# Substitutions in a minibinder for a pyrroline-5-carboxylate reductase domain

The target is a Rikenellaceae protein containing a pyrroline-5-carboxylate reductase catalytic N-terminal domain.

Target sequence: MEIAIVGLGNLGGALARAFARVGYRVFAGVRDEKETDRAALENYHKNISIHMMEEVGAMSDTIFFCVTPPAITEVCDRVGSLENKLIVDTMNCIHSHPEGYADTFEALSAIYPQCHVVKAFNTTGYENILHPNFGGVPIDTFMAGDDEHAKHRVHRMAKDIGFSECYDFGGANTVHLLEELARIWVNLALFQGNGRNIAFKILKRCPY

Starting binder sequence: SREALEKAIKFALRILREILEVNGVSEEEIEEIMEEMEKRFEEKFGDKDLTEEELKEEMMDEVLDYLEENGLDIFH

Computed backbone of the complex, before any changes:
Amino acid sequence: MEIAIVGLGNLGGALARAFARVGYRVFAGVRDEKETDRAALENYHKNISIHMMEEVGAMSDTIFFCVTPPAITEVCDRVGSLENKLIVDTMNCIHSHPEGYADTFEALSAIYPQCHVVKAFNTTGYENILHPNFGGVPIDTFMAGDDEHAKHRVHRMAKDIGFSECYDFGGANTVHLLEELARIWVNLALFQGNGRNIAFKILKRCPY
Amino acid sequence: SREALEKAIKFALRILREILEVNGVSEEEIEEIMEEMEKRFEEKFGDKDLTEEELKEEMMDEVLDYLEENGLDIFH
Repeated sequence: MEIAIVGLGNLGGALARAFARVGYRVFAGVRDEKETDRAALENYHKNISIHMMEEVGAMSDTIFFCVTPPAITEVCDRVGSLENKLIVDTMNCIHSHPEGYADTFEALSAIYPQCHVVKAFNTTGYENILHPNFGGVPIDTFMAGDDEHAKHRVHRMAKDIGFSECYDFGGANTVHLLEELARIWVNLALFQGNGRNIAFKILKRCPY
Repeated sequence: SREALEKAIKFALRILREILEVNGVSEEEIEEIMEEMEKRFEEKFGDKDLTEEELKEEMMDEVLDYLEENGLDIFH
């Protein structure tokens, strides 16, 4: 169980810690040697190692992209070519977009046509990725993408790190709904002042 | 109006502070950034004939531009 993570901001760092804690080997790709919080990540768990972005594409069959949308082309140039990988797009185009693309899912799909892209882990703050449990109640996460096998793998990964469920929104044509859900979280958490300690959970009533 | 401008500025600066705090920016740096952004809002929007909601949208674009320039966003 191995993953690579490109981008070590709050979200990438939270994903790295969450997966390492449950037994995944995590290869974290950095832009240069002065990456923020490097020592904190390496000290958190023995399963996390830091590498240059140029190296991580060959180290795992699963690669998470946790950078800003405008950086995606430059980051992909450094990562290099990929074939037969699962690519997890964790990014949101709330304000900015990758140059020449409508969103990061489209960009990654175009840049890596030999891979399968799944959008996931984009709908809550990093605190809730790291601790997806509210007083004993596990929260939900959500995904979108065209490849059913790739989505099954992301679903398992979400369950492994403690989410109650990872709901499938559908194919590439539903990616915009997933970004709208992220905007709803931002509105409720920040604009309406509820704070970042809020999350989504689908409540199902039993059939009558 | 002046009231709409003041309300929009308070809204945008509250959100900017929260994001900077989450990203571990020191209190001293936060105050400097907030003073600079407030001055920018006054200069750019002080004479605009915009509603409170229009001003909030424009000022949030400025906040998001700032965060992007510094490698930050709402989820970082």

All structures and outcomes here are model-based predictions, and none has been tested experimentally.

## Trial 1

Does I15L/E18I reduce the binder's affinity for the target?

Prediction: Yes, affinity seems to fall sharply. In the starting design, these helix 1 residues rest against the target's F191 and L190, respectively. The variant has no reliable bound structure, so contacts cannot show which substitution is responsible. The starting design remains the incumbent, the best design so far.

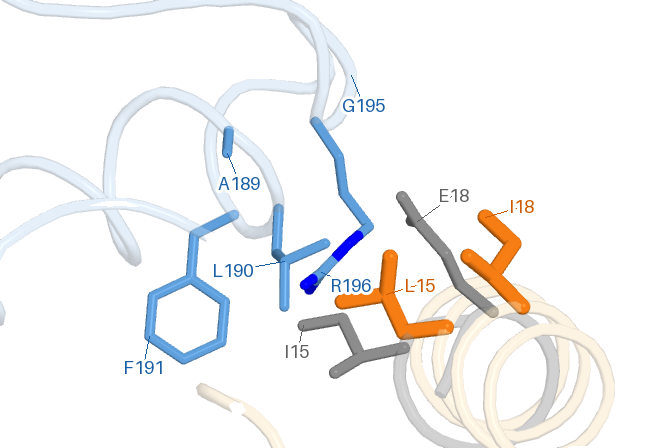
I15L/E18I near target L190, F191 and R196, with old side chains gray, new ones orange and target residues blue. Here and below, any dashes link polar atoms that lie close in one sampled model; the text follows the consensus of the predictions, so the two can differ.

## Trial 2

If I15V/V22T were adopted, would it be worth keeping for binding purposes?

Prediction: Not especially; modelled binding barely changes. In helix 1, the smaller V15 still reaches the target's F191, while T22 keeps target R196 but lets go of Y126. Both substitutions preserve a β-branched shape, which may explain the tolerance. The incumbent stays.

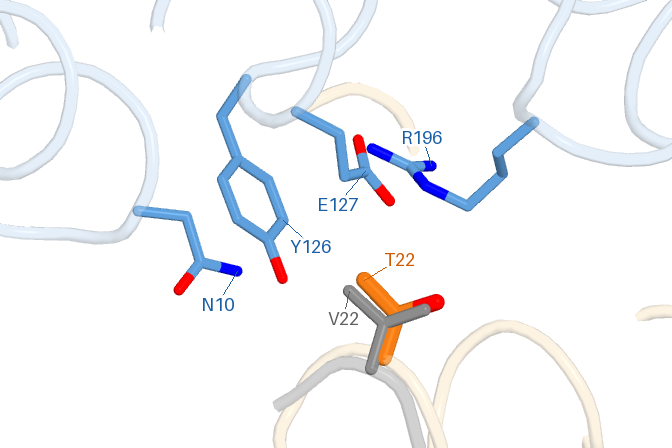
V22T with target N10, Y126, E127 and R196.

## Trial 3

Does the E18D/L64I variant retain less affinity for the target than the incumbent?

Prediction: Yes, it retains less. D18 loses the packing that E18 makes against the target's L190, probably because it is a carbon shorter. The binder's R14 also loses its hydrogen bond to the target's F191 backbone. In helix 3, I64 meets target H95 as leucine does, so suspicion falls mainly on position 18.

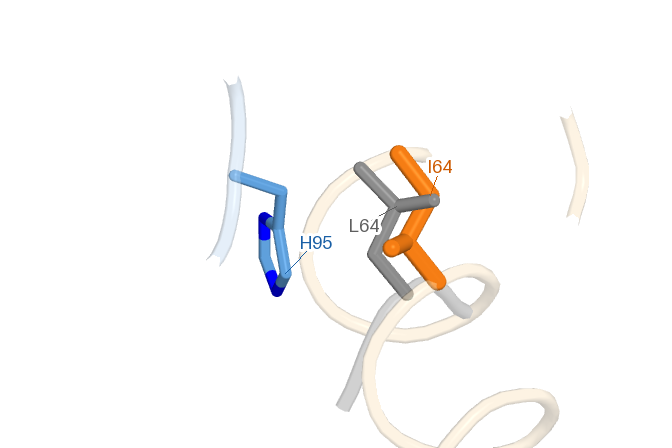
L64I beside target H95.

## Trial 4

What happens to binding of the target when the binder carries V22A/H76G?

Prediction: Binding probably improves. A22 still lies against the target's R196, and its backbone now hydrogen-bonds to Y126, which valine only packs against. At the binder's C-terminus, G76 gives up the backbone hydrogen bond to target N10 in this model, but neighboring F75 gains one to the Y126 backbone.

Smaller side chains may let the main chain settle closer, though neither substitution is tested alone. Both enter the incumbent.

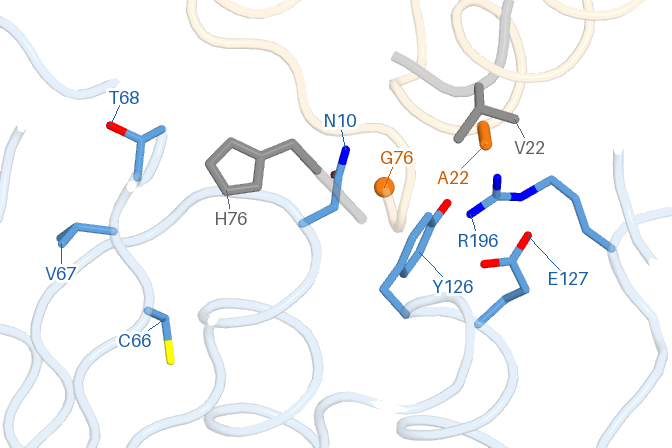
V22A/H76G with target residues including N10, Y126 and R196.

## Trial 5

Does N23S/E68H reduce the binder's affinity for the target?

Prediction: Yes, affinity seems to decrease greatly. N23 hydrogen-bonds to the target's N10, which the shorter serine only grazes. In helix 3, H68 rests against target P70 in place of the glutamate's hydrogen bond to S96. The binder's E18 also leaves target L190. Losing polar links on separate helices plausibly loosens the fit.

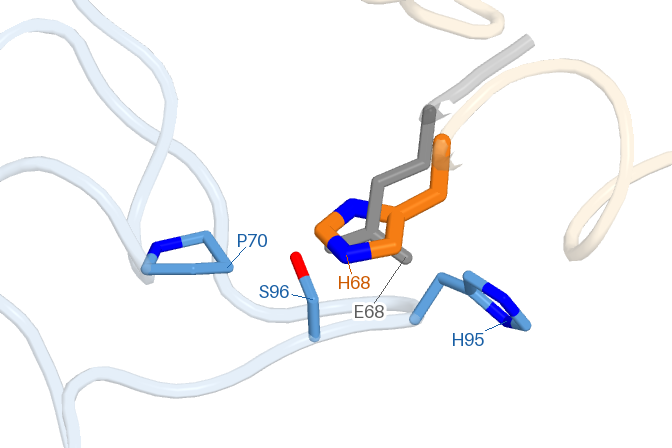
E68H with target P70, H95 and S96.

## Trial 6

If F11W/D73E were adopted, would it be worth keeping for binding purposes?

Prediction: Yes, computed binding improves with it. In helix 1, W11 keeps the phenylalanine's packing against the target's F191 and adds a hydrogen bond to that residue's backbone, something an indole NH can offer and a phenyl ring cannot. In the C-terminal loop, D73 has no lasting contact, and E73 only brushes target G9, N10 and L11.

Tryptophan is the likelier contributor, although the pair is not separated. Both join the incumbent.

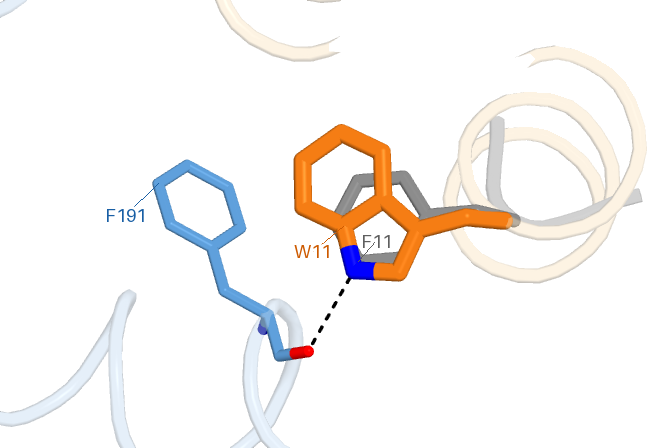
F11W beside target F191.

## Trial 7

Does the E18F/F75K variant retain less affinity for the target than the incumbent?

Prediction: Yes, it retains far less. The binder's F75 fills a pocket lined by target residues including N92, I94, A182, W185 and V186. Lysine hardly engages it, probably because a flexible, charged chain suits this largely nonpolar site poorly. F18 extends its packing from target L190 to A189 and R196, but the binder shifts and W11 loses its hold on target F191.

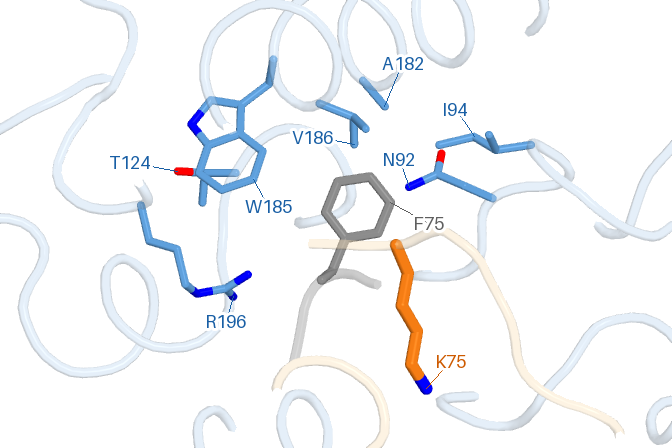
F75K with target residues including I94, A182, W185 and V186.

## Trial 8

What happens to binding of the target when the binder carries I15F/G76F?

Prediction: Binding probably deteriorates. F15 touches the target's L190 and F191, as isoleucine does. In the incumbent, the G76 backbone hydrogen-bonds to target N10; F76 instead enters the pocket that normally holds F75.

The binder moves, and W11 and R14 lose their hydrogen bonds to the target backbone. A second terminal phenylalanine may pull the loop out of register, though extra bulk at position 15 could also displace helix 1.

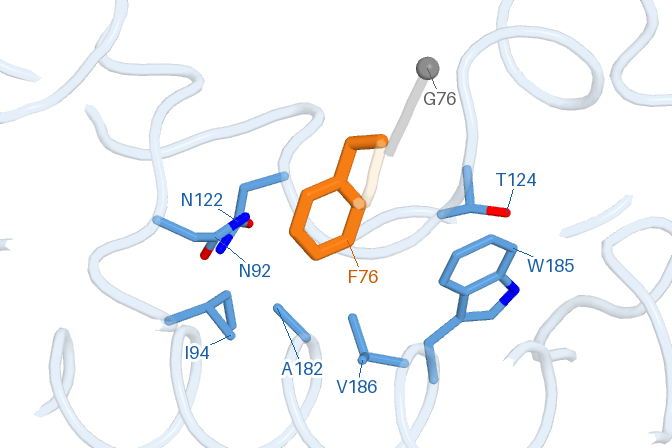
G76F with target residues including N92, I94, W185 and V186.

## Trial 9

Does E68L/F75Y reduce the binder's affinity for the target?

Prediction: Yes, affinity seems to drop steeply. L68 cannot reproduce the glutamate's hydrogen bond to the target's S96. Y75 stays in the pocket and adds hydrogen bonds to target N92 and the A182 backbone. The contacts do not readily explain so large a decline; the cost of burying a hydroxyl, the lost S96 bond or both may contribute.

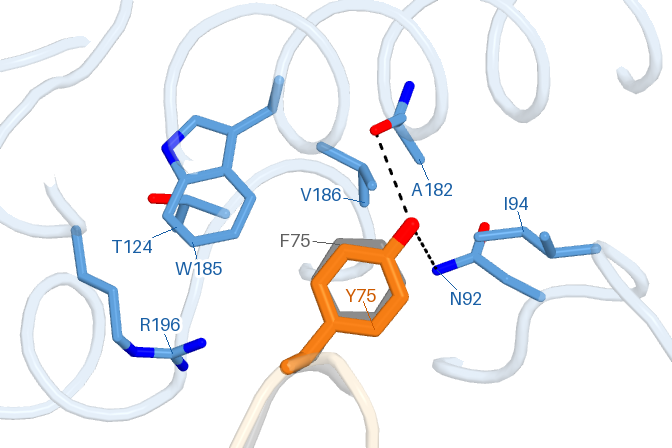
F75Y with target residues including N92, A182 and W185.

## Trial 10

If I15S/E73Y were adopted, would it be worth keeping for binding purposes?

Prediction: No, modelled binding declines severely. The variant finds no dependable position on the target. Serine removes most of the nonpolar surface that I15 presents to target L190 and F191, while tyrosine adds bulk where E73 only skims target G9, N10 and L11. Without a trustworthy structure, either explanation is conjecture.

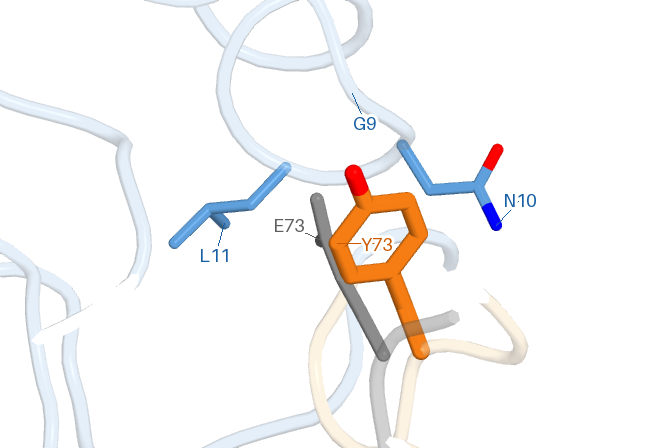
E73Y with target G9, N10 and L11.

## Trial 11

Does the I15L/A22L variant retain less affinity for the target than the incumbent?

Prediction: Yes, it retains much less. L15 still meets the target's L190 and F191. L22 packs against target Y126 and R196, but its backbone hydrogen bond switches from Y126 to N10. The binder's R14 and E68 also lose their hydrogen bonds.

A larger residue 22 may reposition helix 1. However, I15L also features in the steep decline of trial 1, so leucine's different branching is a suspect too.

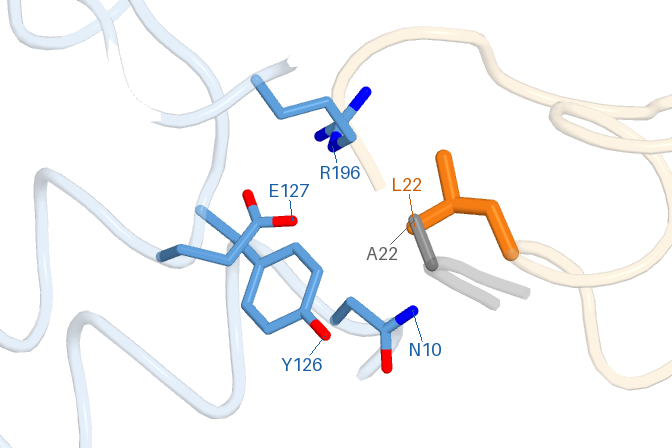
A22L with target N10, Y126, E127 and R196.

## Trial 12

What happens to binding of the target when the binder carries A22Q/N23H?

Prediction: Binding probably weakens. Q22 gains a hydrogen bond to the target's R196, but its backbone again trades Y126 for N10. H23 only grazes target N10, as N23 does in the current incumbent. The binder's I74 pulls away from target V186 and L190, suggesting that a long side chain at position 22 disturbs the loop.

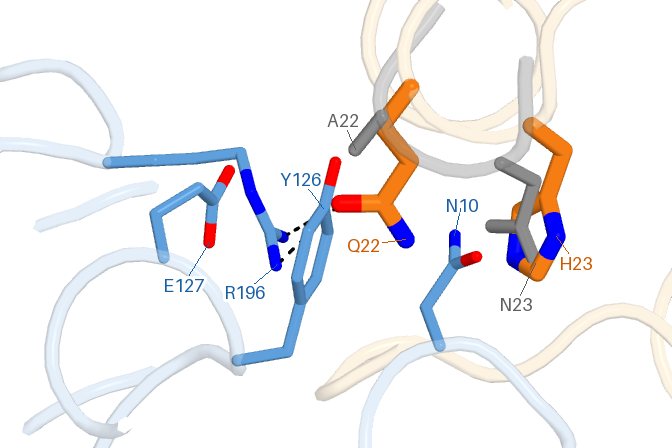
A22Q/N23H with target N10, Y126, E127 and R196.

## Trial 13

Does E18V/L64F reduce the binder's affinity for the target?

Prediction: No, affinity seems to increase. V18 keeps the glutamate's contact with the target's L190 and adds R196. Where L64 reaches only target H95, F64 spans I94, H95 and F191. The binder's I74 moves from target V186 and L190 to I94.

A compact nonpolar residue and a broad ring plausibly cover this hydrophobic surface better, though their separate effects are unknown. Both pass into the incumbent.

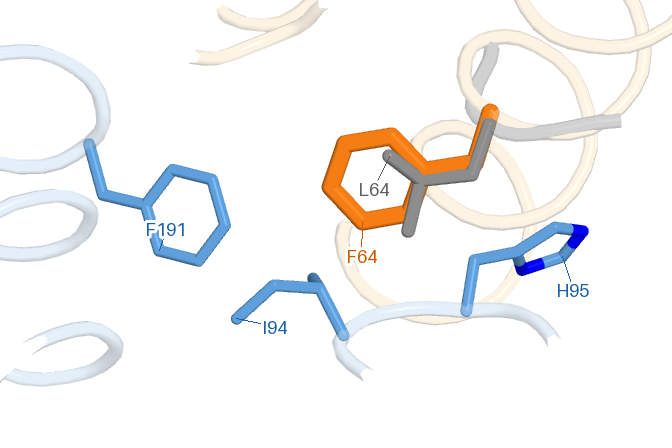
L64F with target I94, H95 and F191.

## Trial 14

If D61E/I74G were adopted, would it be worth keeping for binding purposes?

Prediction: No, computed binding declines drastically. No convincing complex emerges. In the incumbent, helix 3's D61 scarcely meets the target's H95, whereas I74 packs against target I94 and hydrogen-bonds to R196 through its backbone. Glycine is the likelier cause, since it removes that side chain and makes the loop more flexible just before F75.

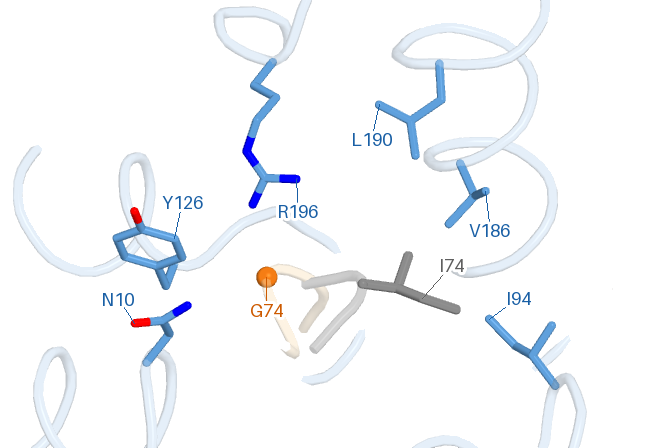
I74G with target residues including I94, V186, L190 and R196.

## Trial 15

Does the F64L/F75D variant retain less affinity for the target than the incumbent?

Prediction: Yes, it retains far less. L64 loses the ring's contacts with the target's I94 and F191 and barely reaches H95. D75 hydrogen-bonds to target N92 but no longer packs against A182, W185 or V186, and the binder shifts. Earlier incumbents tolerate L64, which points mainly to the short, charged aspartate.

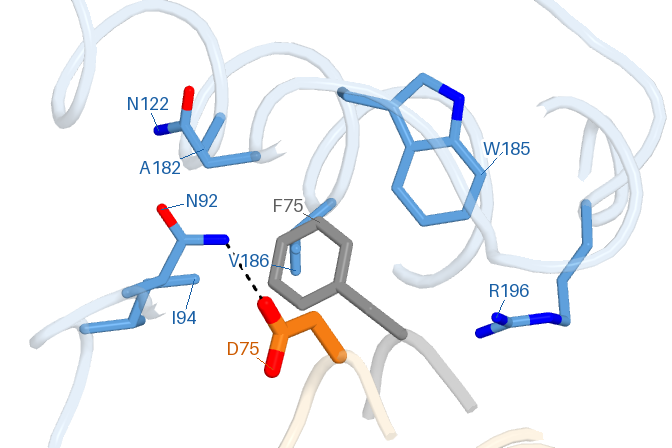
F75D with target residues including N92, I94, W185 and V186.

## Trial 16

What happens to binding of the target when the binder carries R14M/A22M?

Prediction: Binding probably deteriorates. In helix 1, R14 hydrogen-bonds to the backbone of the target's L190 and F191; methionine has no side-chain donor and makes no stable contact. M22 repeats the backbone switch from target Y126 to N10 seen with leucine and glutamine, and the binder's V18 and I74 lose their links to target R196. Either substitution could account for the decline.

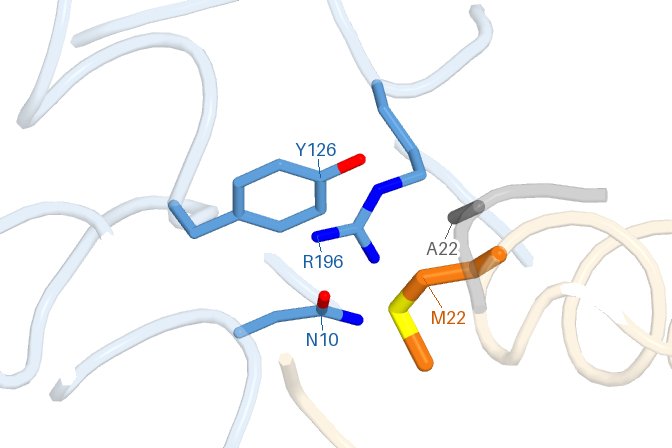
A22M with target N10, Y126 and R196.

## Trial 17

Does N23Y/D65Q reduce the binder's affinity for the target?

Prediction: Yes, affinity seems to decrease greatly. Y23 lies against the target's N10 more fully than asparagine does, but Q65 loses the aspartate's hydrogen bond to target H95. Nearby, the binder's F64 leaves target F191 and E68 releases S96. D65 may help seat helix 3, although the bulky tyrosine could share the blame.

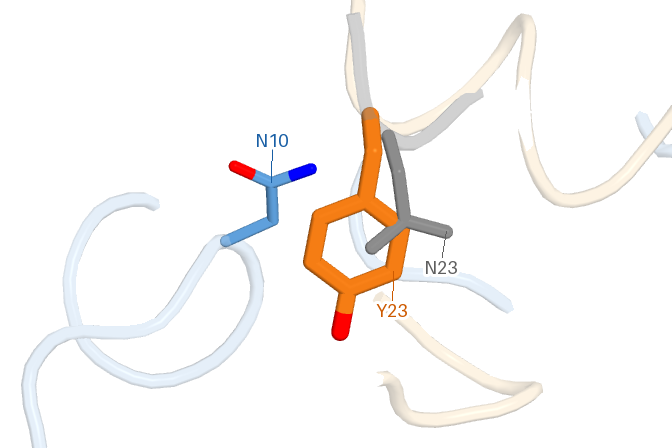
N23Y beside target N10.

## The resulting design

The best design overall is the incumbent from trial 13. It carries F11W/E18V/V22A/L64F/D73E/H76G and is predicted to bind far better than the starting design, with a confidently modelled interface.

Final binder sequence: SREALEKAIKWALRILRVILEANGVSEEEIEEIMEEMEKRFEEKFGDKDLTEEELKEEMMDEVFDYLEENGLEIFG

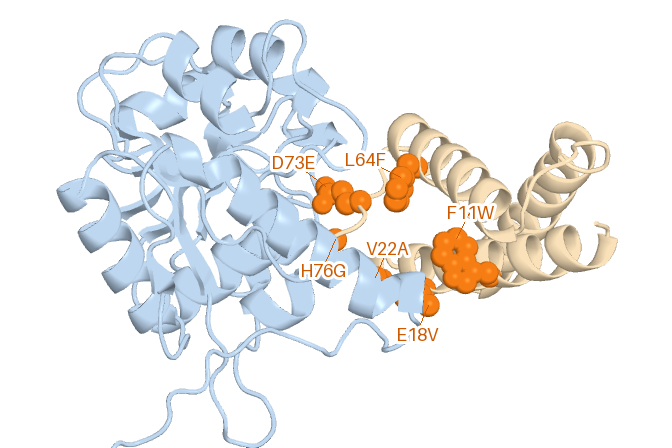
The final complex, with the target pale blue, the binder pale orange and side chains that differ from the start as orange spheres.

## What this target wants from a binder

Because the substitutions come in pairs, preferences at single positions are inferences.

In the C-terminal loop, the predictions favor phenylalanine at 75, filling the target pocket formed by N92, I94, T124, A182, W185 and V186. They favor a nonpolar I74 before it and a small G76 after it, with the loop's backbone hydrogen-bonding to target N10, Y126 and R196.

Along helix 1, they favor covering the target's L190 and F191 with W11, a β-branched residue at 15, V18 and I19, while W11 and R14 donate hydrogen bonds to the target backbone. Position 22 does best as alanine, close to target Y126 and R196.

On helix 3, they favor M60 against target F191, an aromatic F64 across I94, H95 and F191, and acidic D65 and E68 hydrogen-bonding to H95 and S96, respectively.

The predictions disfavor variants with a charge or hydroxyl at 75, glycine at 74, long side chains at 22, a ring at 76, or replacements that remove the hydrogen bonds of R14, D65 or E68. A new local contact is not enough when the rest of the interface loosens around it.